User: The target is a lipoprotein from the Pseudomonas syringae group.

Target sequence: MEFSGWAIDTANQDAPKEIRLRLSGYKGTPTTFKDPVIVDRPDLVKVFNNEKLLKTGFALKADLSPLESGGYSVVIEIPGTTSSTLCQTKVLLVIE

Starting minibinder: GIYIGLIIRDKDGDRVVVAAYVVPPTDEDREELERRFRKRLAAMRKPRTDEELETAFAETVAEFLEEQ

Predicted complex (target, then binder):
Amino acid sequence: MEFSGWAIDTANQDAPKEIRLRLSGYKGTPTTFKDPVIVDRPDLVKVFNNEKLLKTGFALKADLSPLESGGYSVVIEIPGTTSSTLCQTKVLLVIE
Amino acid sequence: GIYIGLIIRDKDGDRVVVAAYVVPPTDEDREELERRFRKRLAAMRKPRTDEELETAFAETVAEFLEEQ
């Protein structure tokens, strides 16, 4: 399964340094996928008129085969120096 | 804040989810951005590529931020 898109930190007018994907089941420790491929986005440089936003794209292929069947909340994690910023998506991923 | 455009594809490459997020959201800002994005998508009358969808949300965010 592939997770792709872009991310922008508007406070710093820059790309986040790292993006992780978390899949959270109803119990247990979330499964985390790290190190997406970074994708150049010259279109976003133009949209935001900011050359610092070139490396804002990401793509991650997640192997879900180790996961037990069930529903998983999709969470995007952006690590920071003291804590992570978490995007609680409204997406429920069902693994059969 | 952090702004994210996200597309999820299954193992066959079919698009499953298109999503747009603000982190951390205020409820007001998130609802307004989602409303603007859905309005822009409705005006696009035909199927769009993933790149077009990702760019459409980025344009929505850029316009929103210029007004703030």

Advisor: All structures and outcomes here come from computational predictions assessed at the binding interface, rather than from measurements.

User: Can I order the binder mutation Glu54Gln without worrying about losing binding?

Advisor: Yes, binding is predicted to improve. In the binder's second helix, Glu54 forms a salt bridge with the target's Arg41. Glutamine hydrogen-bonds to that arginine instead, keeps the contacts with target Trp6 and adds packing against neighbouring Gly5. A neutral polar group may fit this spot better than a charge. This design becomes the reference, on which further mutations are made.

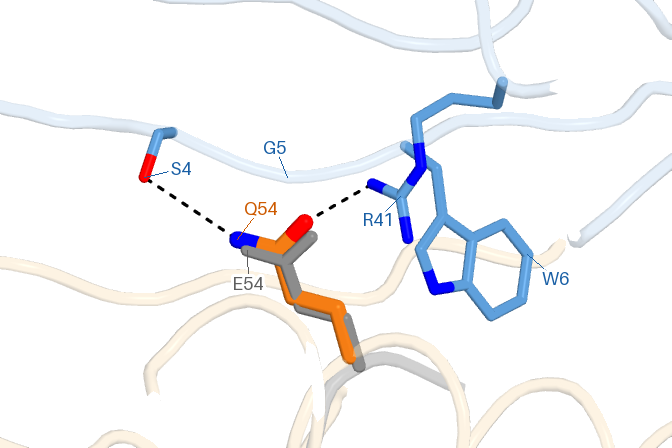
Glu54Gln is shown with the old side chain gray, the new one orange, and target residues, including Gly5, Trp6 and Arg41, blue. These views use one predicted model apiece and draw its polar contacts as dashes; some don't hold up in repeat predictions, and the text doesn't count them.

User: Compared with the reference, does Ile4Ala improve binding?

Advisor: No, predicted binding declines. Ile4, in the binder's first strand, rests against the target's Ala7, Phe58, Ile76 and Cys87. Alanine reaches only Ala7, probably leaving this hydrophobic patch underfilled. Ile4 stays.

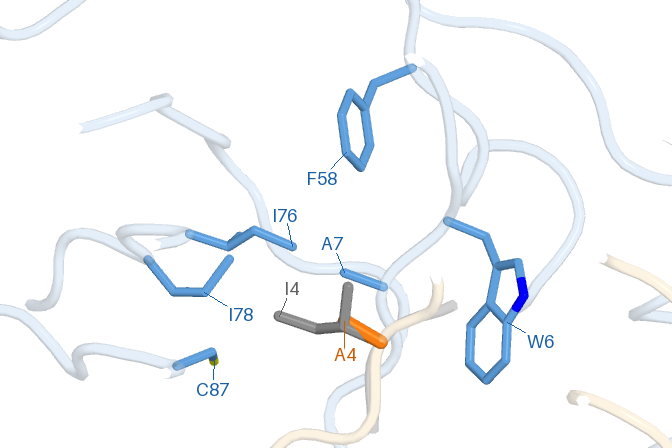
Ile4Ala is shown with target Ala7, Phe58, Ile76 and Cys87.

User: Would Asp12Asn, Val17Gly and Val23Ala together count as affinity-maturing?

Advisor: No, predicted affinity stays flat, so none is kept. Binder positions 12, in a loop, and 17, in the second strand, make no lasting target contact before or after. Shortening Val23 gives up target Cys87 and leaves only a brush with Thr85, but the binder's Tyr21 picks up Cys87, which may compensate.

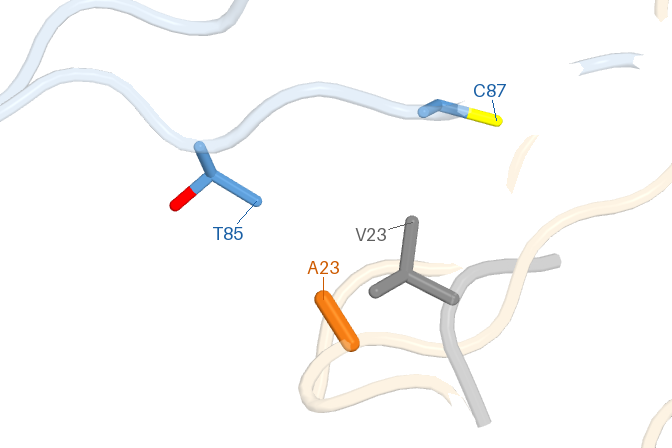
Val23Ala is shown beside target Thr85 and Cys87.

User: If Gly5Ala, Tyr21Val and Glu51Gln are adopted, are they worth keeping?

Advisor: Yes, modelled binding improves with them. In the first strand, Ala5 keeps the backbone hydrogen bond to target Trp6 and adds packing against it. In the second strand, Val21 still leans on target Thr89, though it loses tyrosine's hydrogen bond there and its packing on Lys90. In the second helix, Gln51 gains a hydrogen bond to target Asp43. This step cannot separate their contributions, and all three enter the reference.

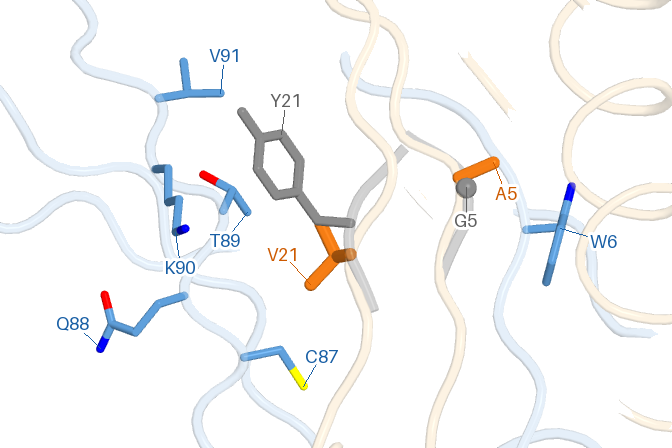
Gly5Ala and Tyr21Val are shown with target Trp6, Thr89 and Lys90.

User: Would a variant with Val21Ser, Arg30Gln and Glu59Val bind better or worse than the reference?

Advisor: Neither; it is predicted to bind about the same. Ser21 lets go of target Thr89, while Gln30, in the first helix, removes a positive charge near target Lys90. Binder position 59 touches target Val47 either way. Lost packing and relieved repulsion may cancel, and the reference stands.

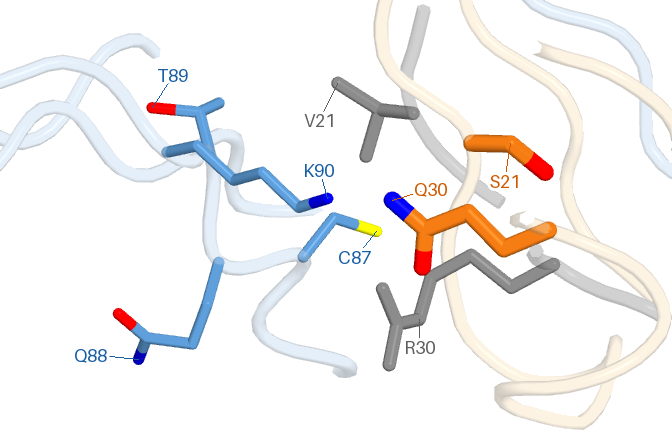
Val21Ser and Arg30Gln are shown with target Thr89 and Lys90.

User: Can I order Arg9Gln without risking binding?

Advisor: No, binding is expected to drop, so Arg9 stays. Both residues make the same backbone hydrogen bond from the first strand to target Glu2, so the contacts do not explain it. Losing a positive charge near that glutamate is one possible cause.

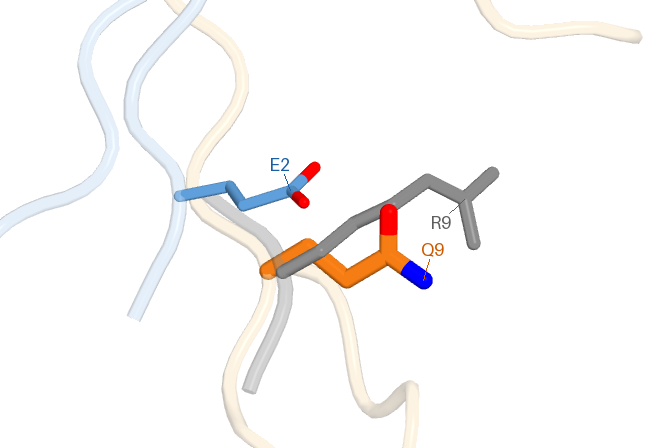
Arg9Gln is shown beside target Glu2.

User: Does the Ile7Pro version improve on the reference's binding?

Advisor: No, predicted binding declines sharply. The binder's Ile7 pairs its backbone with target Ser4. Proline, which lacks an amide hydrogen and suits strands poorly, loses that bond. The bond from binder Arg9 to target Glu2 also goes, as does packing by binder Ile4 on target Phe58 and binder Ile8 on target Met1. The disruption seems to spread along the strand, and Ile7 stays.

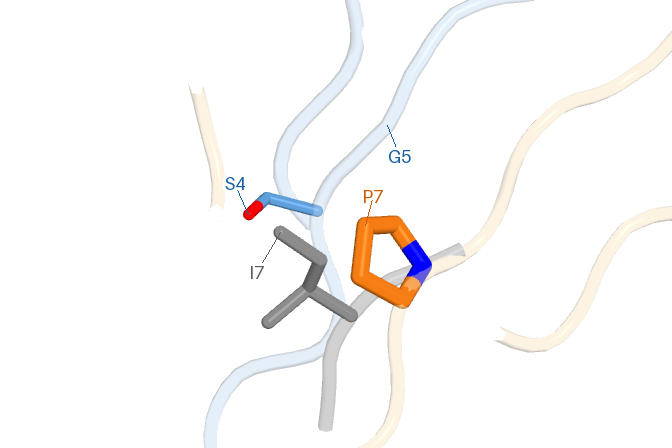
Ile7Pro is shown with target Ser4 and Gly5.

User: Would Gln51Asp be considered affinity-maturing?

Advisor: No, computed affinity stays flat. Aspartate loses the hydrogen bond to target Asp43 and only grazes Arg41, suggesting that the bond contributes little. The reference keeps Gln51.

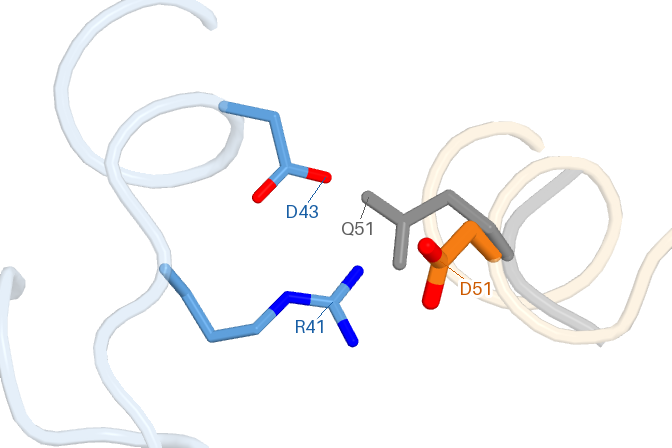
Gln51Asp is shown with target Arg41 and Asp43.

User: Is Leu6Tyr worth adopting for binding purposes?

Advisor: Not especially; predicted binding barely changes. The first strand's Leu6 contacts target Phe3 and Phe58, whereas tyrosine contacts Phe3, Ile76 and Thr89. Nearby packing shifts too, with binder Ile4 trading target Cys87 for Ile78. The site appears to accommodate a ring without net benefit, so Leu6 stays.

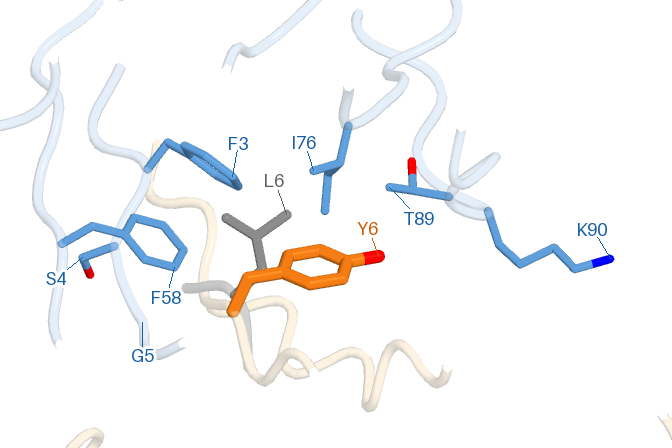
Leu6Tyr is shown among target Phe3, Phe58, Ile76 and Thr89.

User: Would Gln51Glu bind better or worse than the reference?

Advisor: About the same, by prediction, and Gln51 stays. Restoring the original glutamate replaces the hydrogen bond to target Asp43 with a nearby like charge, at no evident cost. The earlier three-mutation gain therefore probably comes from Gly5Ala, Tyr21Val or both.

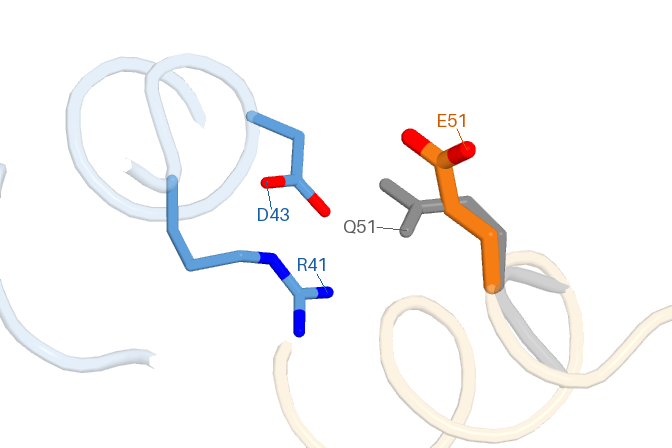
Gln51Glu is shown with target Arg41 and Asp43.

User: Can I order Pro24Gly without fear of losing binding?

Advisor: Yes, the prediction is that binding improves. This binder loop position has no stable target contact with either residue, although the binder's Ala62 gains packing against target Val47. A more flexible loop might let the binder settle differently, but the cause is uncertain. Gly24 joins the reference.

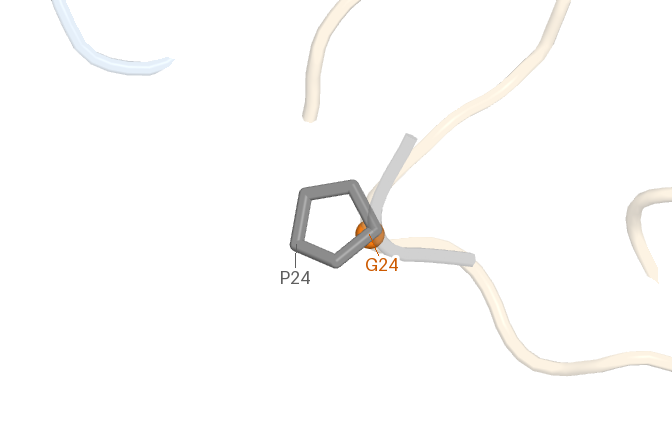
Pro24Gly is shown with no target residue close enough to be drawn.

User: Set against the reference, does Tyr3Val improve binding?

Advisor: No, modelled binding declines. The first strand's Tyr3 lies across target Trp6, Ile8 and Thr10. Valine keeps the backbone bond to target Ile8 but no longer packs against it, probably because it is too short to cover the same surface. Tyr3 stays.

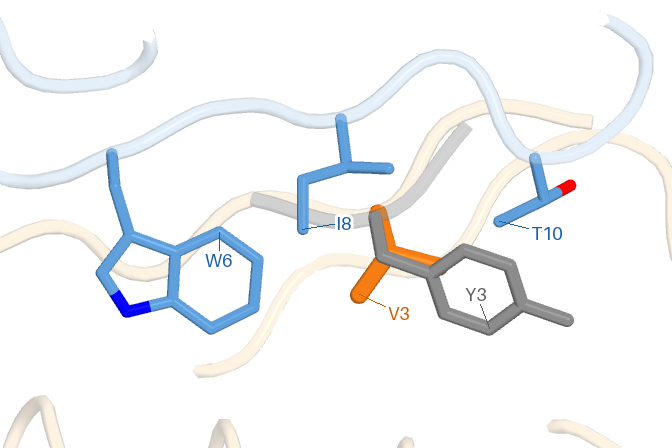
Tyr3Val is shown with target Trp6, Ile8 and Thr10.

User: Would Asp10Arg be an affinity-maturing mutation?

Advisor: No, it erodes predicted affinity and is not kept. At the end of the binder's first strand, either residue only skims target Met1, so the contacts leave the cost of this charge reversal unexplained.

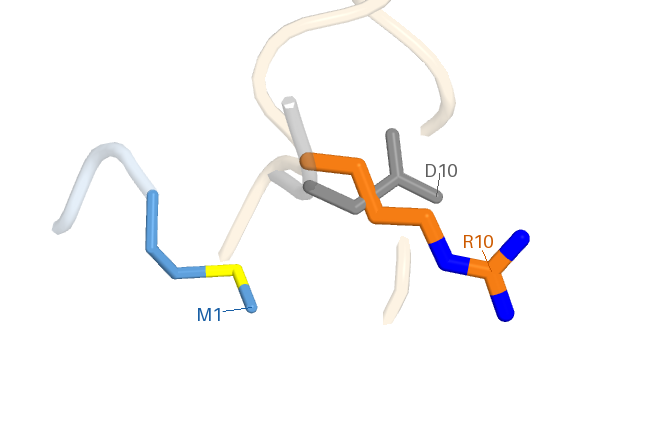
Asp10Arg is shown beside target Met1.

User: If Val17Gly is adopted alone, is it worth keeping?

Advisor: Yes, predicted binding improves, and it enters the reference. In the current design, Val17 sits against target Val91. Glycine nearly abandons that contact, but binder Ile8 now reaches target Val74 and Val91, and binder Ala19 reaches target Thr89, while a few second-helix contacts disappear. Removing bulk may let the neighbours pack closer. The earlier step containing Val17Gly shows no gain, perhaps because its companion mutations and background differ.

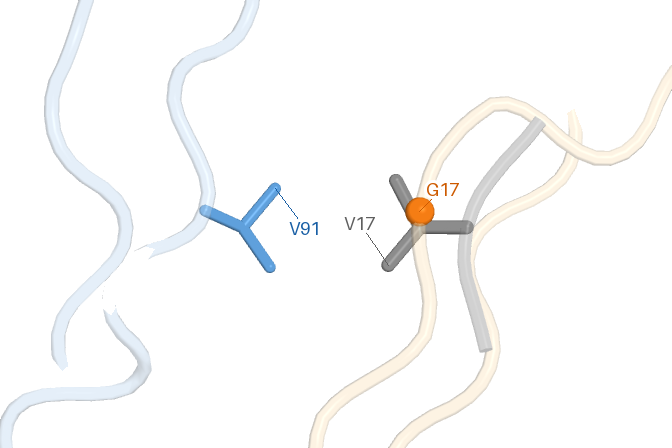
Val17Gly is shown beside target Val91.

User: Would the Gln51Lys variant bind better or worse?

Advisor: Neither; computed binding matches the reference, which stands. Lysine loses the hydrogen bond to target Asp43 and hardly meets it. With neutral, acidic and basic residues faring alike, binder position 51 seems to matter little.

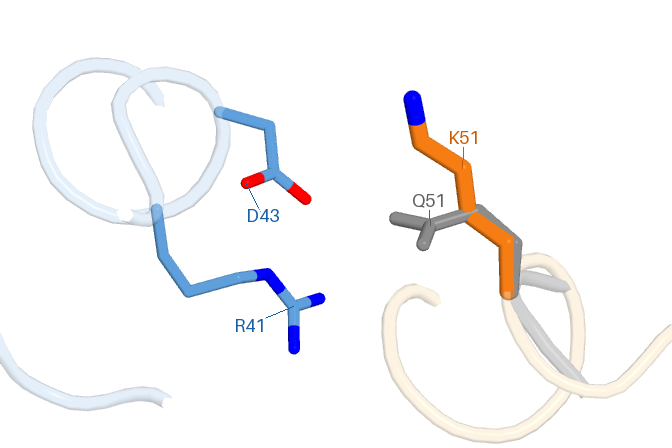
Gln51Lys is shown with target Arg41 and Asp43.

User: Can I order Tyr3Phe, Val23Ile and Ala58Leu together without losing binding?

Advisor: No, binding is expected to drop steeply, so none is kept. The binder's Phe3 and Ile23 preserve their predecessors' contacts. In the second helix, Ala58 fits against target Trp6 and Phe48, and leucine extends to Asp43, Leu44 and Val47 as well. Meanwhile, binder Gln51, Glu59 and Val61 lose their target contacts. Leucine may wedge the helix away, though no variant tests it alone.

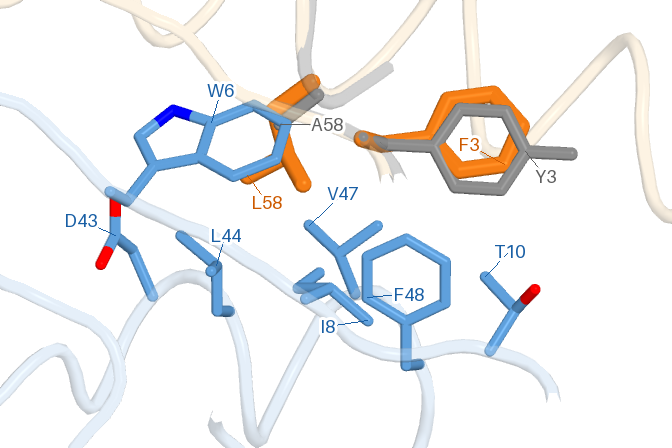
Ala58Leu and Tyr3Phe are shown with target Trp6, Thr10, Leu44, Val47 and Phe48.

User: Compared with the reference, do Leu6Lys, Arg9His and Val18Thr together improve binding?

Advisor: No, predicted binding is far weaker, and the reference stands. Lys6 brings a charge against target Phe3 and Ile76 and gives up leucine's contacts with Phe58 and Thr89. His9 keeps the backbone bond to target Glu2, while Thr18 loses a faint contact with target Val91. Charge in a hydrophobic patch and the removal of binder Arg9 are both plausible causes, but cannot be separated here.

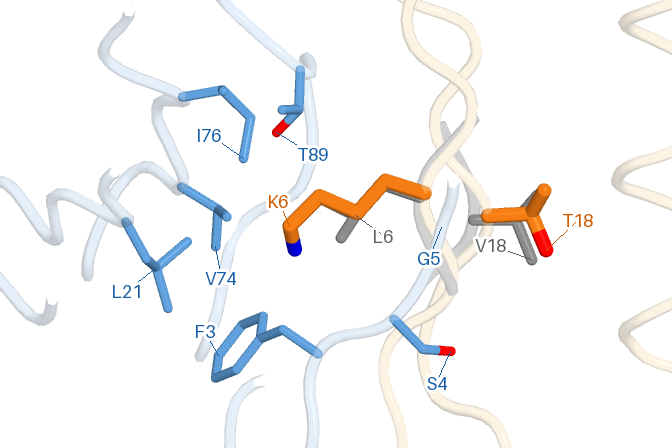
Leu6Lys and Val18Thr are shown with target Phe3, Ile76 and Thr89.

User: Would Gln54Thr count as affinity-maturing?

Advisor: No, predicted affinity stays level, so Gln54 remains. Threonine keeps the hydrogen bonds to target Trp6 and Arg41 but loses the packing on Trp6. Binder Thr55 gains bonds to target Arg41 and Asp43 as binder Gln51 loses its own. This polar network seems able to rearrange at little cost.

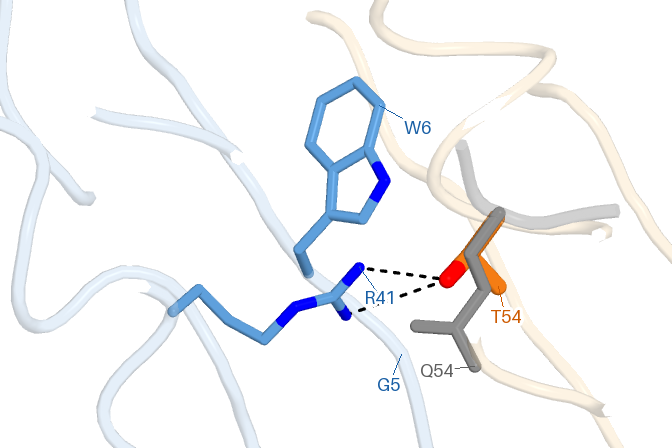
Gln54Thr is shown with target Gly5, Trp6 and Arg41.

User: Which design is best overall, and what does this target want from a binder?

Advisor: The best carries Gly5Ala, Val17Gly, Tyr21Val, Pro24Gly, Glu51Gln and Glu54Gln. It is predicted to bind far better than the starting design, with a confidently modelled interface.

Final sequence: GIYIALIIRDKDGDRVGVAAVVVGPTDEDREELERRFRKRLAAMRKPRTDQELQTAFAETVAEFLEEQ

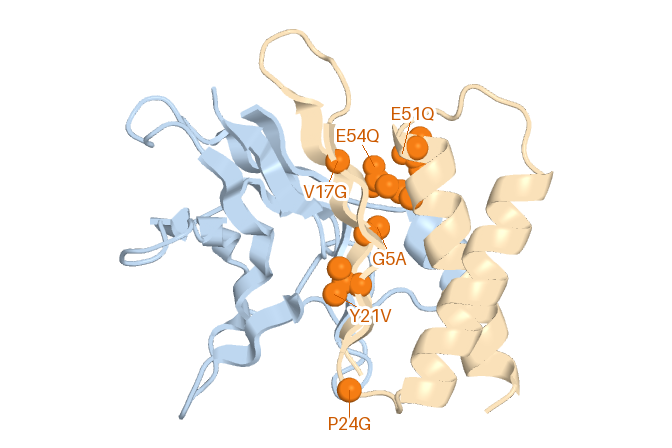
The final complex is shown with the target pale blue, the binder pale orange, and side chains that differ from the start as orange spheres.

The predictions favor a binder strand whose backbone pairs, through positions 1, 3, 5, 7 and 9, with the target's Thr10, Ile8, Trp6, Ser4 and Glu2. Along it, they favor tyrosine over valine at 3, and sizeable hydrophobic side chains at 4, 6 and 8 to cover the patch around target Phe3, Phe58, Ile76 and Val91. The binder's Arg9 and Asp10 are also worth retaining, for less clear reasons.

The binder's second helix covers target Trp6, Val47 and Phe48. There the predictions favor a neutral polar residue at 54, facing target Arg41, and probably a small one at 58, while 51 is permissive. Elsewhere in this binder, they favor glycine at 17 and 24, and Ala5 together with Val21.

They argue against proline in the pairing strand and against shrinking binder positions 3 or 4. Less certainly, since the evidence comes from combined mutations, they also argue against a charge at 6 or bulk at 58.